# Side-chain swaps in a minibinder against a TfoX N-terminal domain-containing protein

The target is a TfoX N-terminal domain-containing protein from Saccharospirillum.

Target sequence: MDKINRSRRIHYLLQFIPEDLTPQVGIYFGEHVVRVEGQLCLVVTLDGDVGIRATDPELEAKLLRTCGRRNWVAHGRVYEQWYLLPGDQALGQAPVTDWVRQSAEGSAALARREEARMRS

Starting binder sequence: SALRALFRLYLSLASLLLSSADALLERGNPAEVKRIFERRLNALDRFYNRAFRALERKERKGGGGKKKKKEEEEEEEEEEEEEQ

Predicted starting complex, target first:
């Protein structure tokens, strides 16, 4: 998938992340990613697939049921907590939009726990 | 908040750029249009992230010291290395 279409996809998905989390778009080994409070939560791969980080067991069970064990691979590394949806799936519909939001919220919670641990 | 307002502005500008690209792809050289707008979207993302970090430093510190500024610059360099 070309870069402008991958950019369109990641910017479209940003709309489903709560504004209060102020997500940041970046590049991670050539792939568009979203960070929330420094934590990666979303990727659009070079093939145009959407990778969602399973930030808790409930979200992981939902992603595993839909995606199977199809994990994100980047720079030769398998990201086992990350599940890939084909980019032509119903990305603007309820289960996917809820999963994007849940991953962003869970990633923010992970970042806050990490920050609190480092202060103590 | 200022960060939320910045994010809304960012989303509006990204949407405008993508809509402008769509309009020009109907009329022009597709490869040239895609290259121009990909660069513009990357520049917007870099601007947003720099503005975000500046606002975050201001809210957290009320001014920031040299040491903290150096640490933030190192984090930016690390992210750029990861992108390459």
């Amino acid at each position: 998938m070309d870069k402008i279409n991958r950019s369109r996809r990641i910017h479209y998905l940003l709309q489903f992340i709560p504004e209060d989390l102020t997500p940041q778009v970046g590049i991670y080994f050539g792939e568009h990613v979203v960070r929330v409070e420094g934590q990666l939560c979303l990727v659009v791969t070079l093939d145009g697939d959407v990778g969602i980080r399973a930030t808790d067991p409930e979200l992981e069970a939902k992603l595993l049921r839909t995606c199977g064990r199809r994990n994100w691979v980047a720079h030769g590394r398998v990201y086992e907590q990350w599940y890939l949806l084909p980019g032509d799936q119903a990305l603007g519909q309820a289960p996917v939009t809820d999963w994007v939001r849940q991953s962003a919220e869970g990633s923010a919670a992970l970042a806050r726990r990490e920050e609190a641990r480092m202060r103590s | 908040s200022a960060l939320r307002a910045l994010f809304r502005l960012y989303l509006s500008l990204a949407s405008l750029l993508l809509s402008s690209a769509d309009a020009l792809l109907e009329r022009g050289n597709p490869a040239e249009v895609k290259r121009i707008f990909e660069r513009r979207l990357n520049a917007l993302d870099r601007f947003y992230n720099r503005a975000f970090r500046a606002l975050e430093r201001k809210e957290r510190k009320g001014g920031g010291g040299k040491k903290k500024k150096k640490e933030e610059e190192e984090e930016e360099e690390e992210e750029e290395e990861e992108e390459q």

All structures here are predicted, and every statement about binding is computed from their interfaces rather than measured.

## The target's Thr22 to Val25 stretch

The first step makes the binder swap Tyr48Leu, which is predicted to be very harmful. From the binder's second helix, Tyr48 hydrogen bonds to the backbone of target Pro23 and rests against target Gln24. Leucine has neither the hydroxyl nor the flat ring, and their loss probably explains why the variant cannot be placed reliably. The starting design remains the running best.

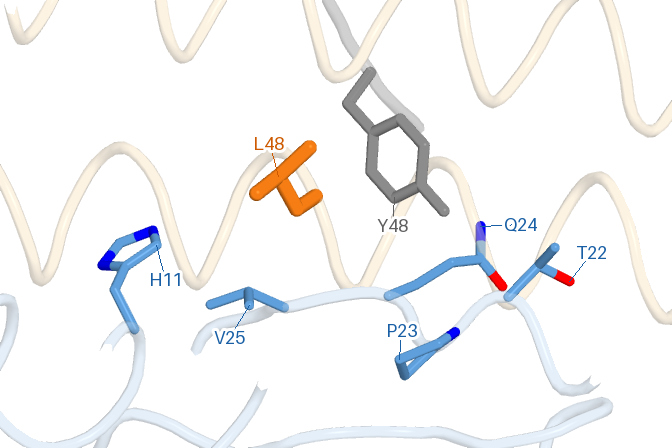
Tyr48Leu is laid onto the earlier pose near target His11 and Thr22 to Val25, with the old side chain gray, the new one orange and target residues blue. In every panel, a dashed line is a polar contact in that particular model; the text counts only contacts that most of the models share.

Leu3Arg, in the binder's first helix, is predicted to be harmless but brings no gain, and is not kept. Both side chains only graze target Thr22, so their chemistry seems to matter little.

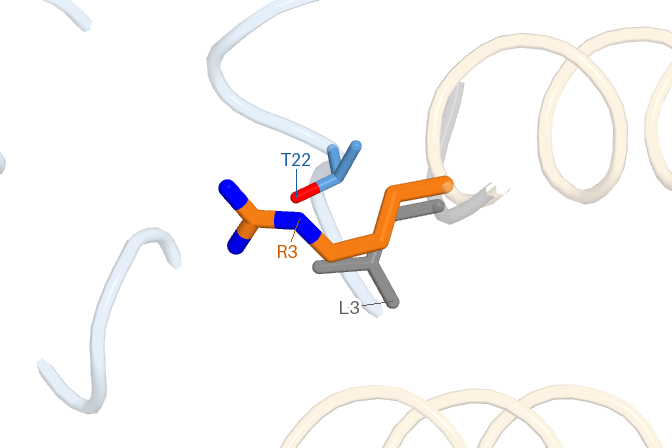
Leu3Arg is shown beside target Thr22.

With Phe37Glu and Asp45Pro together, computed binding goes down, and the pair is dropped. Binder Phe37 only brushes target Ile4, whereas binder Asp45 hydrogen bonds to target His11 and lies against target Val25. Proline cannot keep that bond and tends to break helices, though the new charge at position 37 may also contribute to the now uncertain pose.

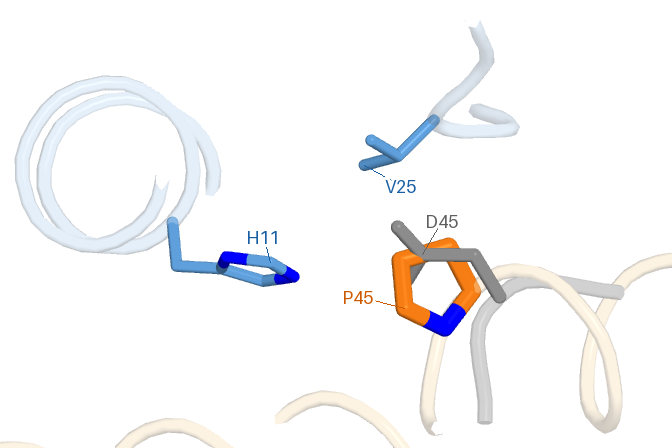
Asp45Pro is shown with target His11 and Val25.

Phe7Tyr is expected to enhance affinity and becomes the running best. In the binder's first helix, either ring sits against target Glu19, Thr22 and Pro23, although the pose shifts. A hydroxyl may suit this partly polar patch, but the unchanged contacts do not explain the gain.

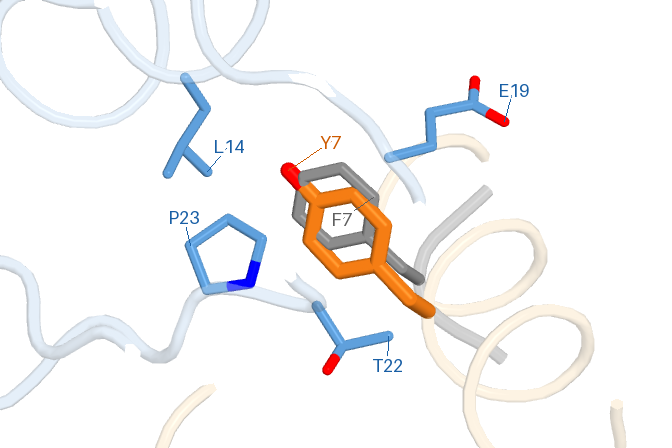
Phe7Tyr is shown among target Leu14, Glu19, Thr22 and Pro23.

## The surface around target His11

The next step pairs Tyr10Trp with Lys67Tyr, and computed binding falls steeply, so neither is kept. Binder Tyr10, in the first helix, hydrogen bonds to target His11, while Lys67, in the third, has no lasting target contact. No dependable pose emerges, plausibly because tryptophan is bulkier and cannot put a polar group where the hydroxyl was.

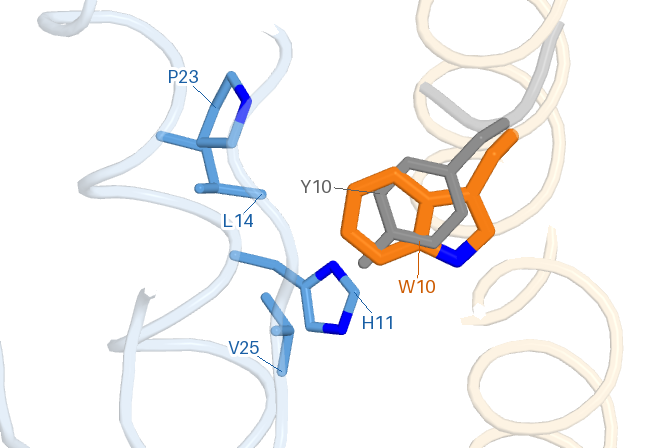
Tyr10Trp is shown with target His11, Leu14, Pro23 and Val25.

Tyr10Leu with Glu78Asp is predicted to be very harmful and is also discarded. Leucine cannot hydrogen bond to target His11, and the pose is again uncertain. Binder Glu78, in the third helix, has no steady target partner, so suspicion falls on position 10 without being confirmed.

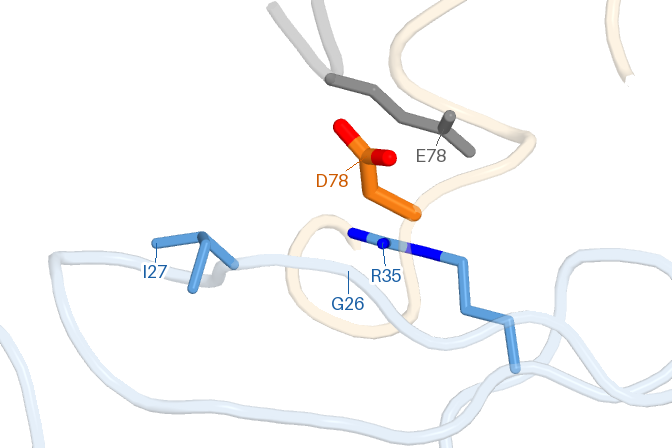
Glu78Asp is laid onto the earlier pose near target Gly26, Ile27 and Arg35.

Leu18Gln is expected to reduce affinity sharply, and the running best stands. Binder Leu18, in the first helix, leans on target Arg8, and with glutamine the binder has no reliable placement. Arginine has a long hydrocarbon stem beneath its charge, which leucine probably covers better than a polar amide can.

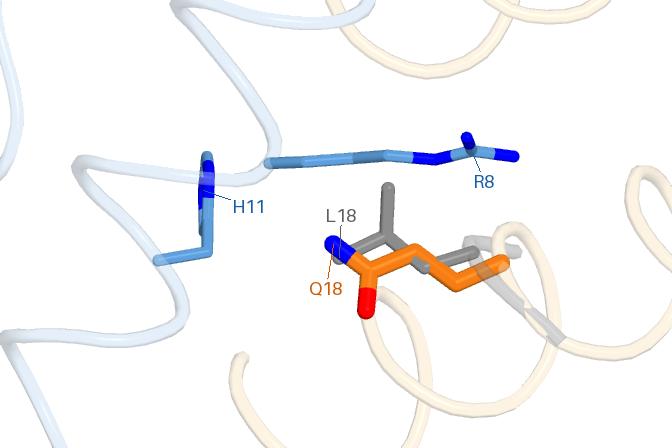
Leu18Gln is shown beside target Arg8 and His11.

Computed binding goes down with Asn49His and Glu78Tyr, which are not carried forward. Binder Asn49, in the second helix, hydrogen bonds to target Gln24 and the backbone of target Val25, but histidine keeps only the Gln24 bond. Position 78 stays out of steady contact.

The pose shifts, and binder Asp45 loses target His11 and Val25. New hydrogen bonds from binder Glu38 and Asn42 to target Lys3, and a contact between binder Tyr10 and target Val25, apparently do not compensate. A compact amide may fit this strand better than a ring.

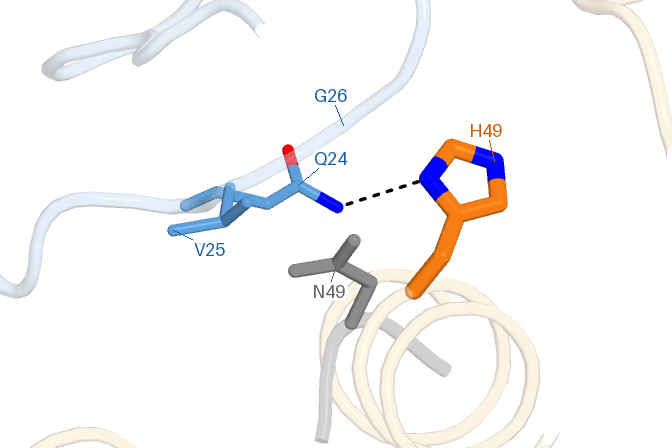
Asn49His is shown against target Gln24, Val25 and Gly26.

Tyr10Arg, made alone, is predicted to be harmful and is set aside. The arginine lies against target Val25 instead of bonding to target His11. In the shifted pose, binder Tyr7, Leu11 and Leu18 gain contacts with target Leu14, His11 and Ser7, respectively, but Tyr7 loses target Thr22 and binder Asp45 loses His11 and Val25. All three replacements suggest that Tyr10 helps position the binder through His11.

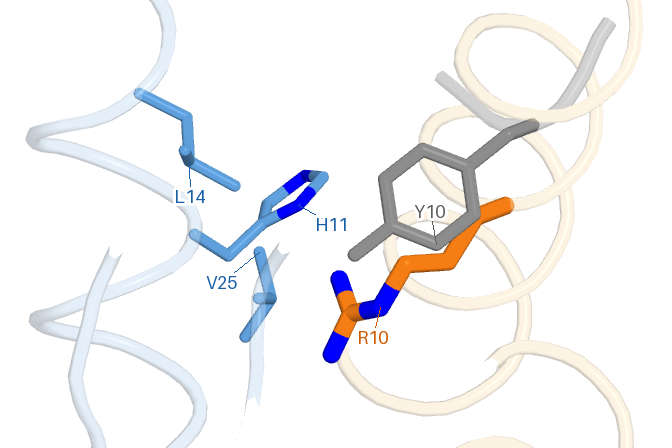
Tyr10Arg is shown with target His11, Leu14 and Val25.

## The periphery and the target's N-terminal end

Arg60Glu with Glu78Leu leaves computed binding about level, and the running best is unchanged. Binder Arg60, in the second helix, forms a salt bridge with target Glu115 but also sits near the like charge of target Arg119. Glutamate keeps neither contact, so a lost attraction and a lost repulsion may cancel. Leu78 finds no steady partner, while binder Glu38 gains a hydrogen bond to the backbone of target Ile4.

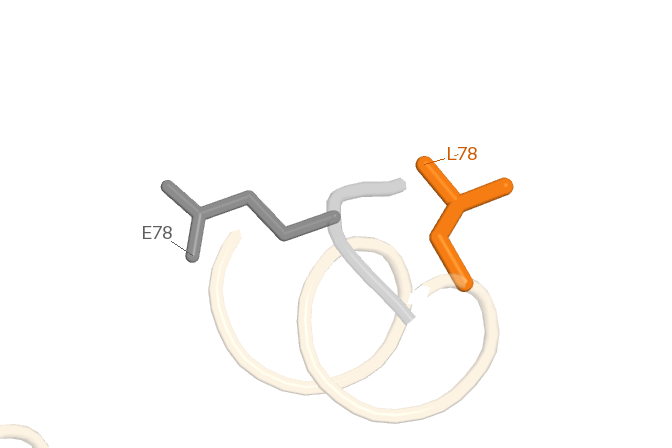
Glu78Leu is shown with the old binder laid onto the new pose and no target residue close enough to draw.

Glu38Gln and Leu41Ala, both in the binder's second helix, are together predicted to be very harmful and are dropped. Glu38 lies against target Lys3 and forms a salt bridge with it, while Leu41 lightly touches target Ile4, Ser7 and His11. The swaps remove a charge and some hydrophobic bulk, and either could underlie the unresolved pose.

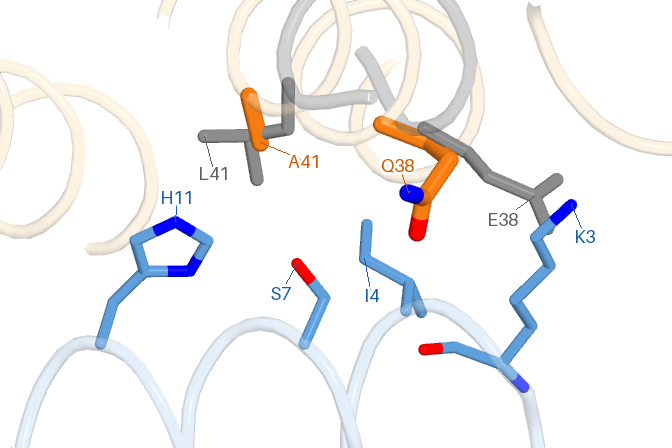
Glu38Gln and Leu41Ala are shown near target Lys3, Ile4, Ser7 and His11.

Arg60Lys with Gln84Phe is predicted to be harmless, without earning a place in the running best. The lysine only skims target Glu115, and the binder's terminal residue 84 has no steady contact in either form. The pose shifts and binder Glu38 again bonds to the target's Ile4 backbone. The Arg60 salt bridge appears dispensable.

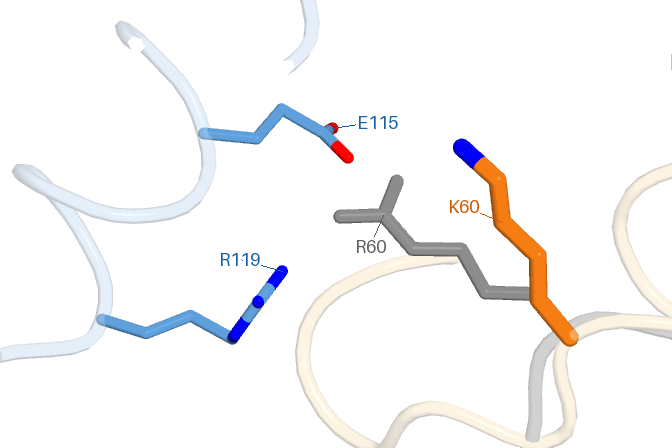
Arg60Lys is shown near target Glu115 and Arg119.

Computed binding drops a long way with Phe37Arg and Glu82Asp, and both are discarded. Binder Phe37 has only its slight contact with target Ile4, and Glu82, in the third helix, has no steady one, so the contacts hardly explain the unreliable pose. Phe37 might support the binder's own fold, or arginine might be repelled by nearby target Arg8.

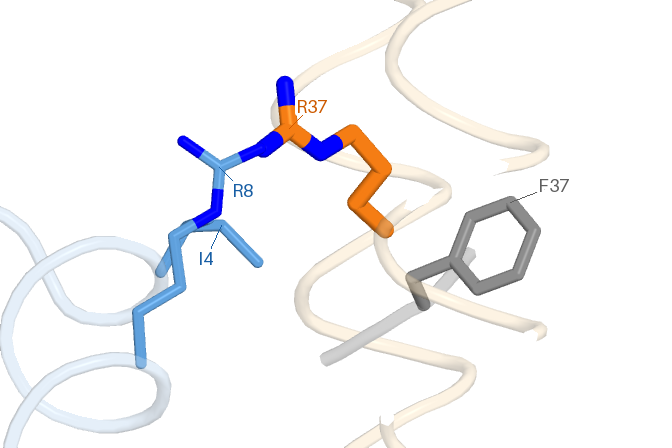
Phe37Arg is shown with target Ile4 and Arg8.

Leu3Arg returns alongside Gln84Arg, and the pair is expected to enhance affinity, giving a new running best. Binder Arg3 still only grazes target Thr22, and Arg84 has no lasting partner. Binder Glu38 gains the bond to the target's Ile4 backbone, but that also appeared in steps with no benefit. The contacts leave the gain unexplained, and since Leu3Arg was tested alone only in an earlier design, neither swap can take the credit.

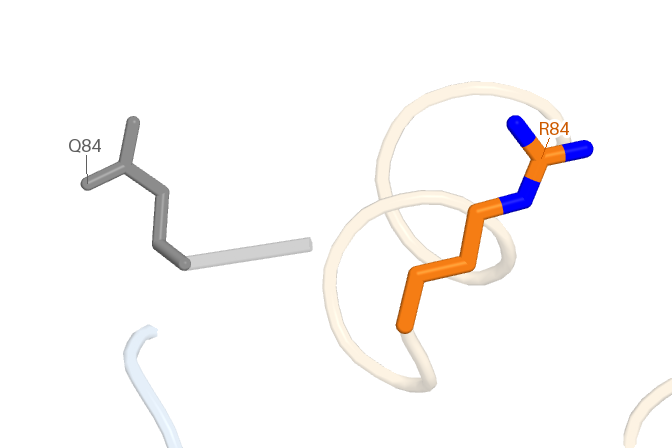
Gln84Arg is shown with the old binder laid onto the new pose and no target residue within drawing range.

Glu71Ile is predicted to be harmless and is not retained. This position in the binder's third helix has no steady target contact with either side chain. Binder Tyr10 settles against target His11, with no evident benefit.

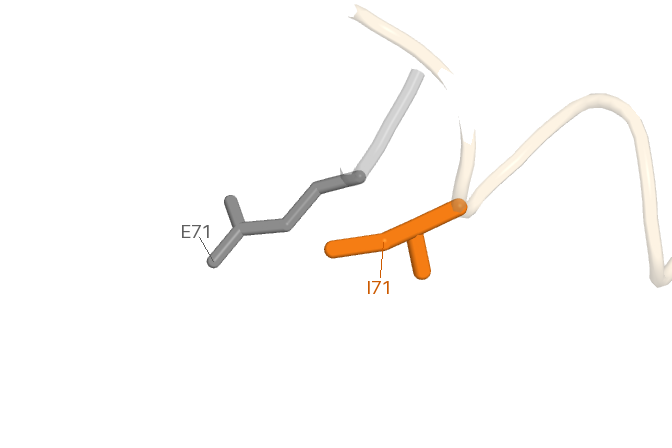
Glu71Ile is shown with no target residue near enough to draw.

## The binder's second helix

Tyr48His with Asn49Ser is expected to reduce affinity greatly, so the running best holds. The original binder pair hydrogen bonds to target Gln24 and the backbones of target Pro23 and Val25, and both residues nestle against Gln24. The replacements are polar but shorter and probably cannot reach the same partners, which would account for the uncertain placement.

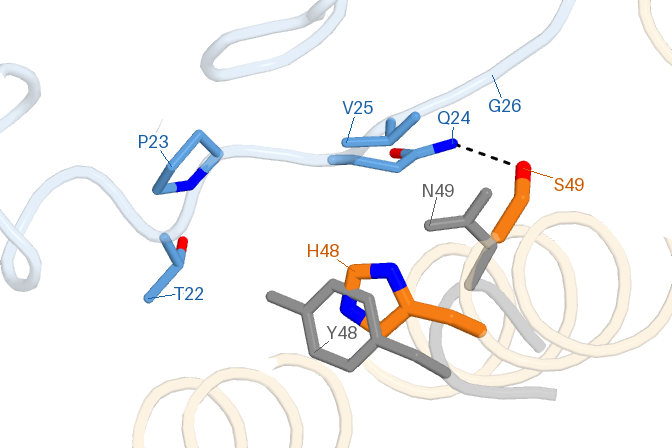
Tyr48His and Asn49Ser are shown along target Thr22 to Gly26.

For Asp45Asn with Glu78Gln, computed binding goes down, and neither is adopted. Binder Asp45 bonds to target His11 and rests on target Val25, whereas asparagine only just reaches them; position 78 remains without a steady partner. Binder Lys34 also loses its salt bridge to target Asp2, and binder Glu38 its hold on target Ile4. Because the two residues at position 45 are similar in size, the carboxylate's stronger hydrogen bonding to histidine is a likely explanation.

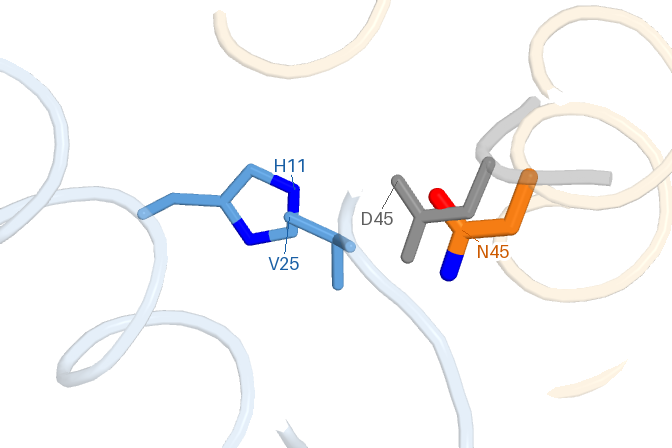
Asp45Asn is shown beside target His11 and Val25.

Combining Glu38Gln with Tyr48His is predicted to be very harmful, and the pair is dropped. Binder Glu38 contacts target Lys3 and Ile4 and bonds to the Ile4 backbone, while binder Tyr48 engages target Pro23 and Gln24. No trustworthy pose remains. Every variant lacking Tyr48 has fared very poorly, so this step says little about Gln38 itself.

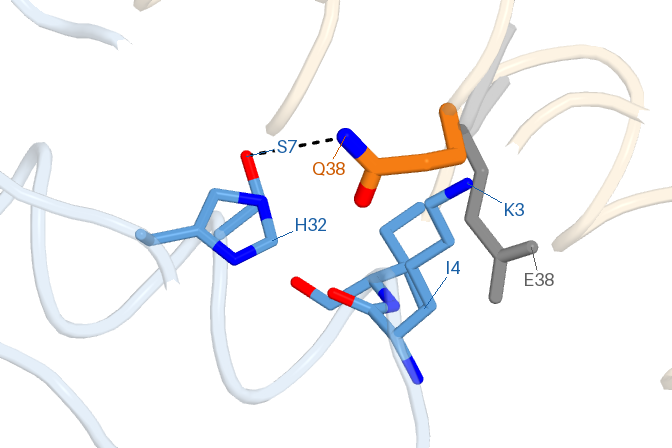
Glu38Gln is shown among target Lys3, Ile4, Ser7 and His32.

Leu25Met with Glu38Ala is predicted to be helpful and becomes the running best. In the binder's first helix, Met25 only brushes target Arg8, as leucine did. Binder Ala38 gives up the backbone bond but still sits against target Lys3 and Ile4. Meanwhile binder Tyr10 closes against target His11, and binder Asn42 gains a hydrogen bond to target His32. A small residue at 38 may let the helix seat better, though neither swap is isolated. A negative charge there is evidently not required.

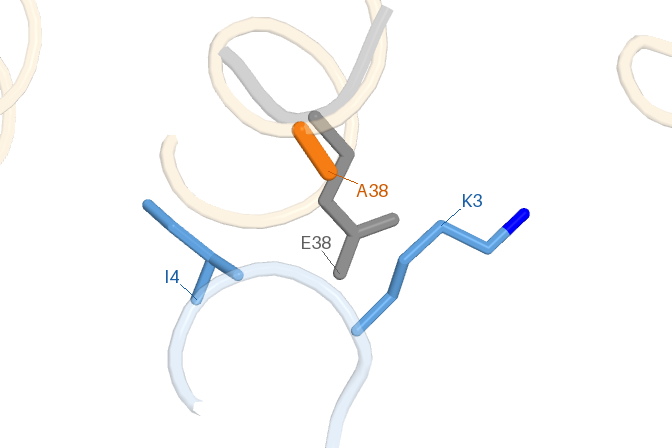
Glu38Ala is shown against target Lys3 and Ile4.

## What the target wants from a binder

The overall best design carries Leu3Arg, Phe7Tyr, Leu25Met, Glu38Ala and Gln84Arg. Its interface is modelled with confidence, and its computed binding is far above that of the starting design.

Final binder sequence: SARRALYRLYLSLASLLLSSADALMERGNPAEVKRIFARRLNALDRFYNRAFRALERKERKGGGGKKKKKEEEEEEEEEEEEER

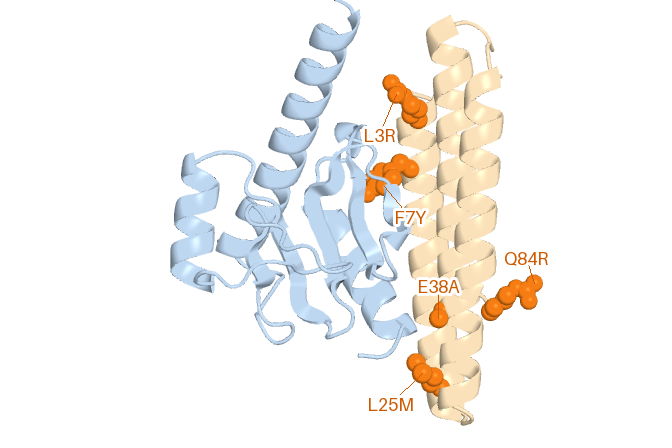
The whole final complex is shown with the target pale blue, the binder pale orange and the side chains that differ from the start as orange spheres.

The predictions favor a binder whose first two helices place precise polar groups on the target. Target His11 takes hydrogen bonds from a tyrosine at binder position 10 and an aspartate at 45. The target's Pro23 to Val25 stretch suits tyrosine at 48 and asparagine at 49, both long enough to reach its backbone. Tyrosine is preferred to phenylalanine at 7, leucine to glutamine at 18, and alanine is enough at 38.

Other contacts in the final model were never varied. Binder Arg4, Arg8, Asp22 and Lys34 form salt bridges with target Asp20, Glu19, Arg8 and Asp2, respectively. Binder Leu11, Ala14 and Phe52 cover target Leu14, His11 and Gln24, in that order, and binder Asn42 bonds to target His32.

The predictions argue against replacing Tyr10 or Tyr48, making position 18 polar, or disturbing Asp45 and Asn49. From paired swaps only, they also caution against a charge at 37 or a trimmed Leu41. Binder positions 3, 60, 71 and 84 appear tolerant, and are the safer places for variation.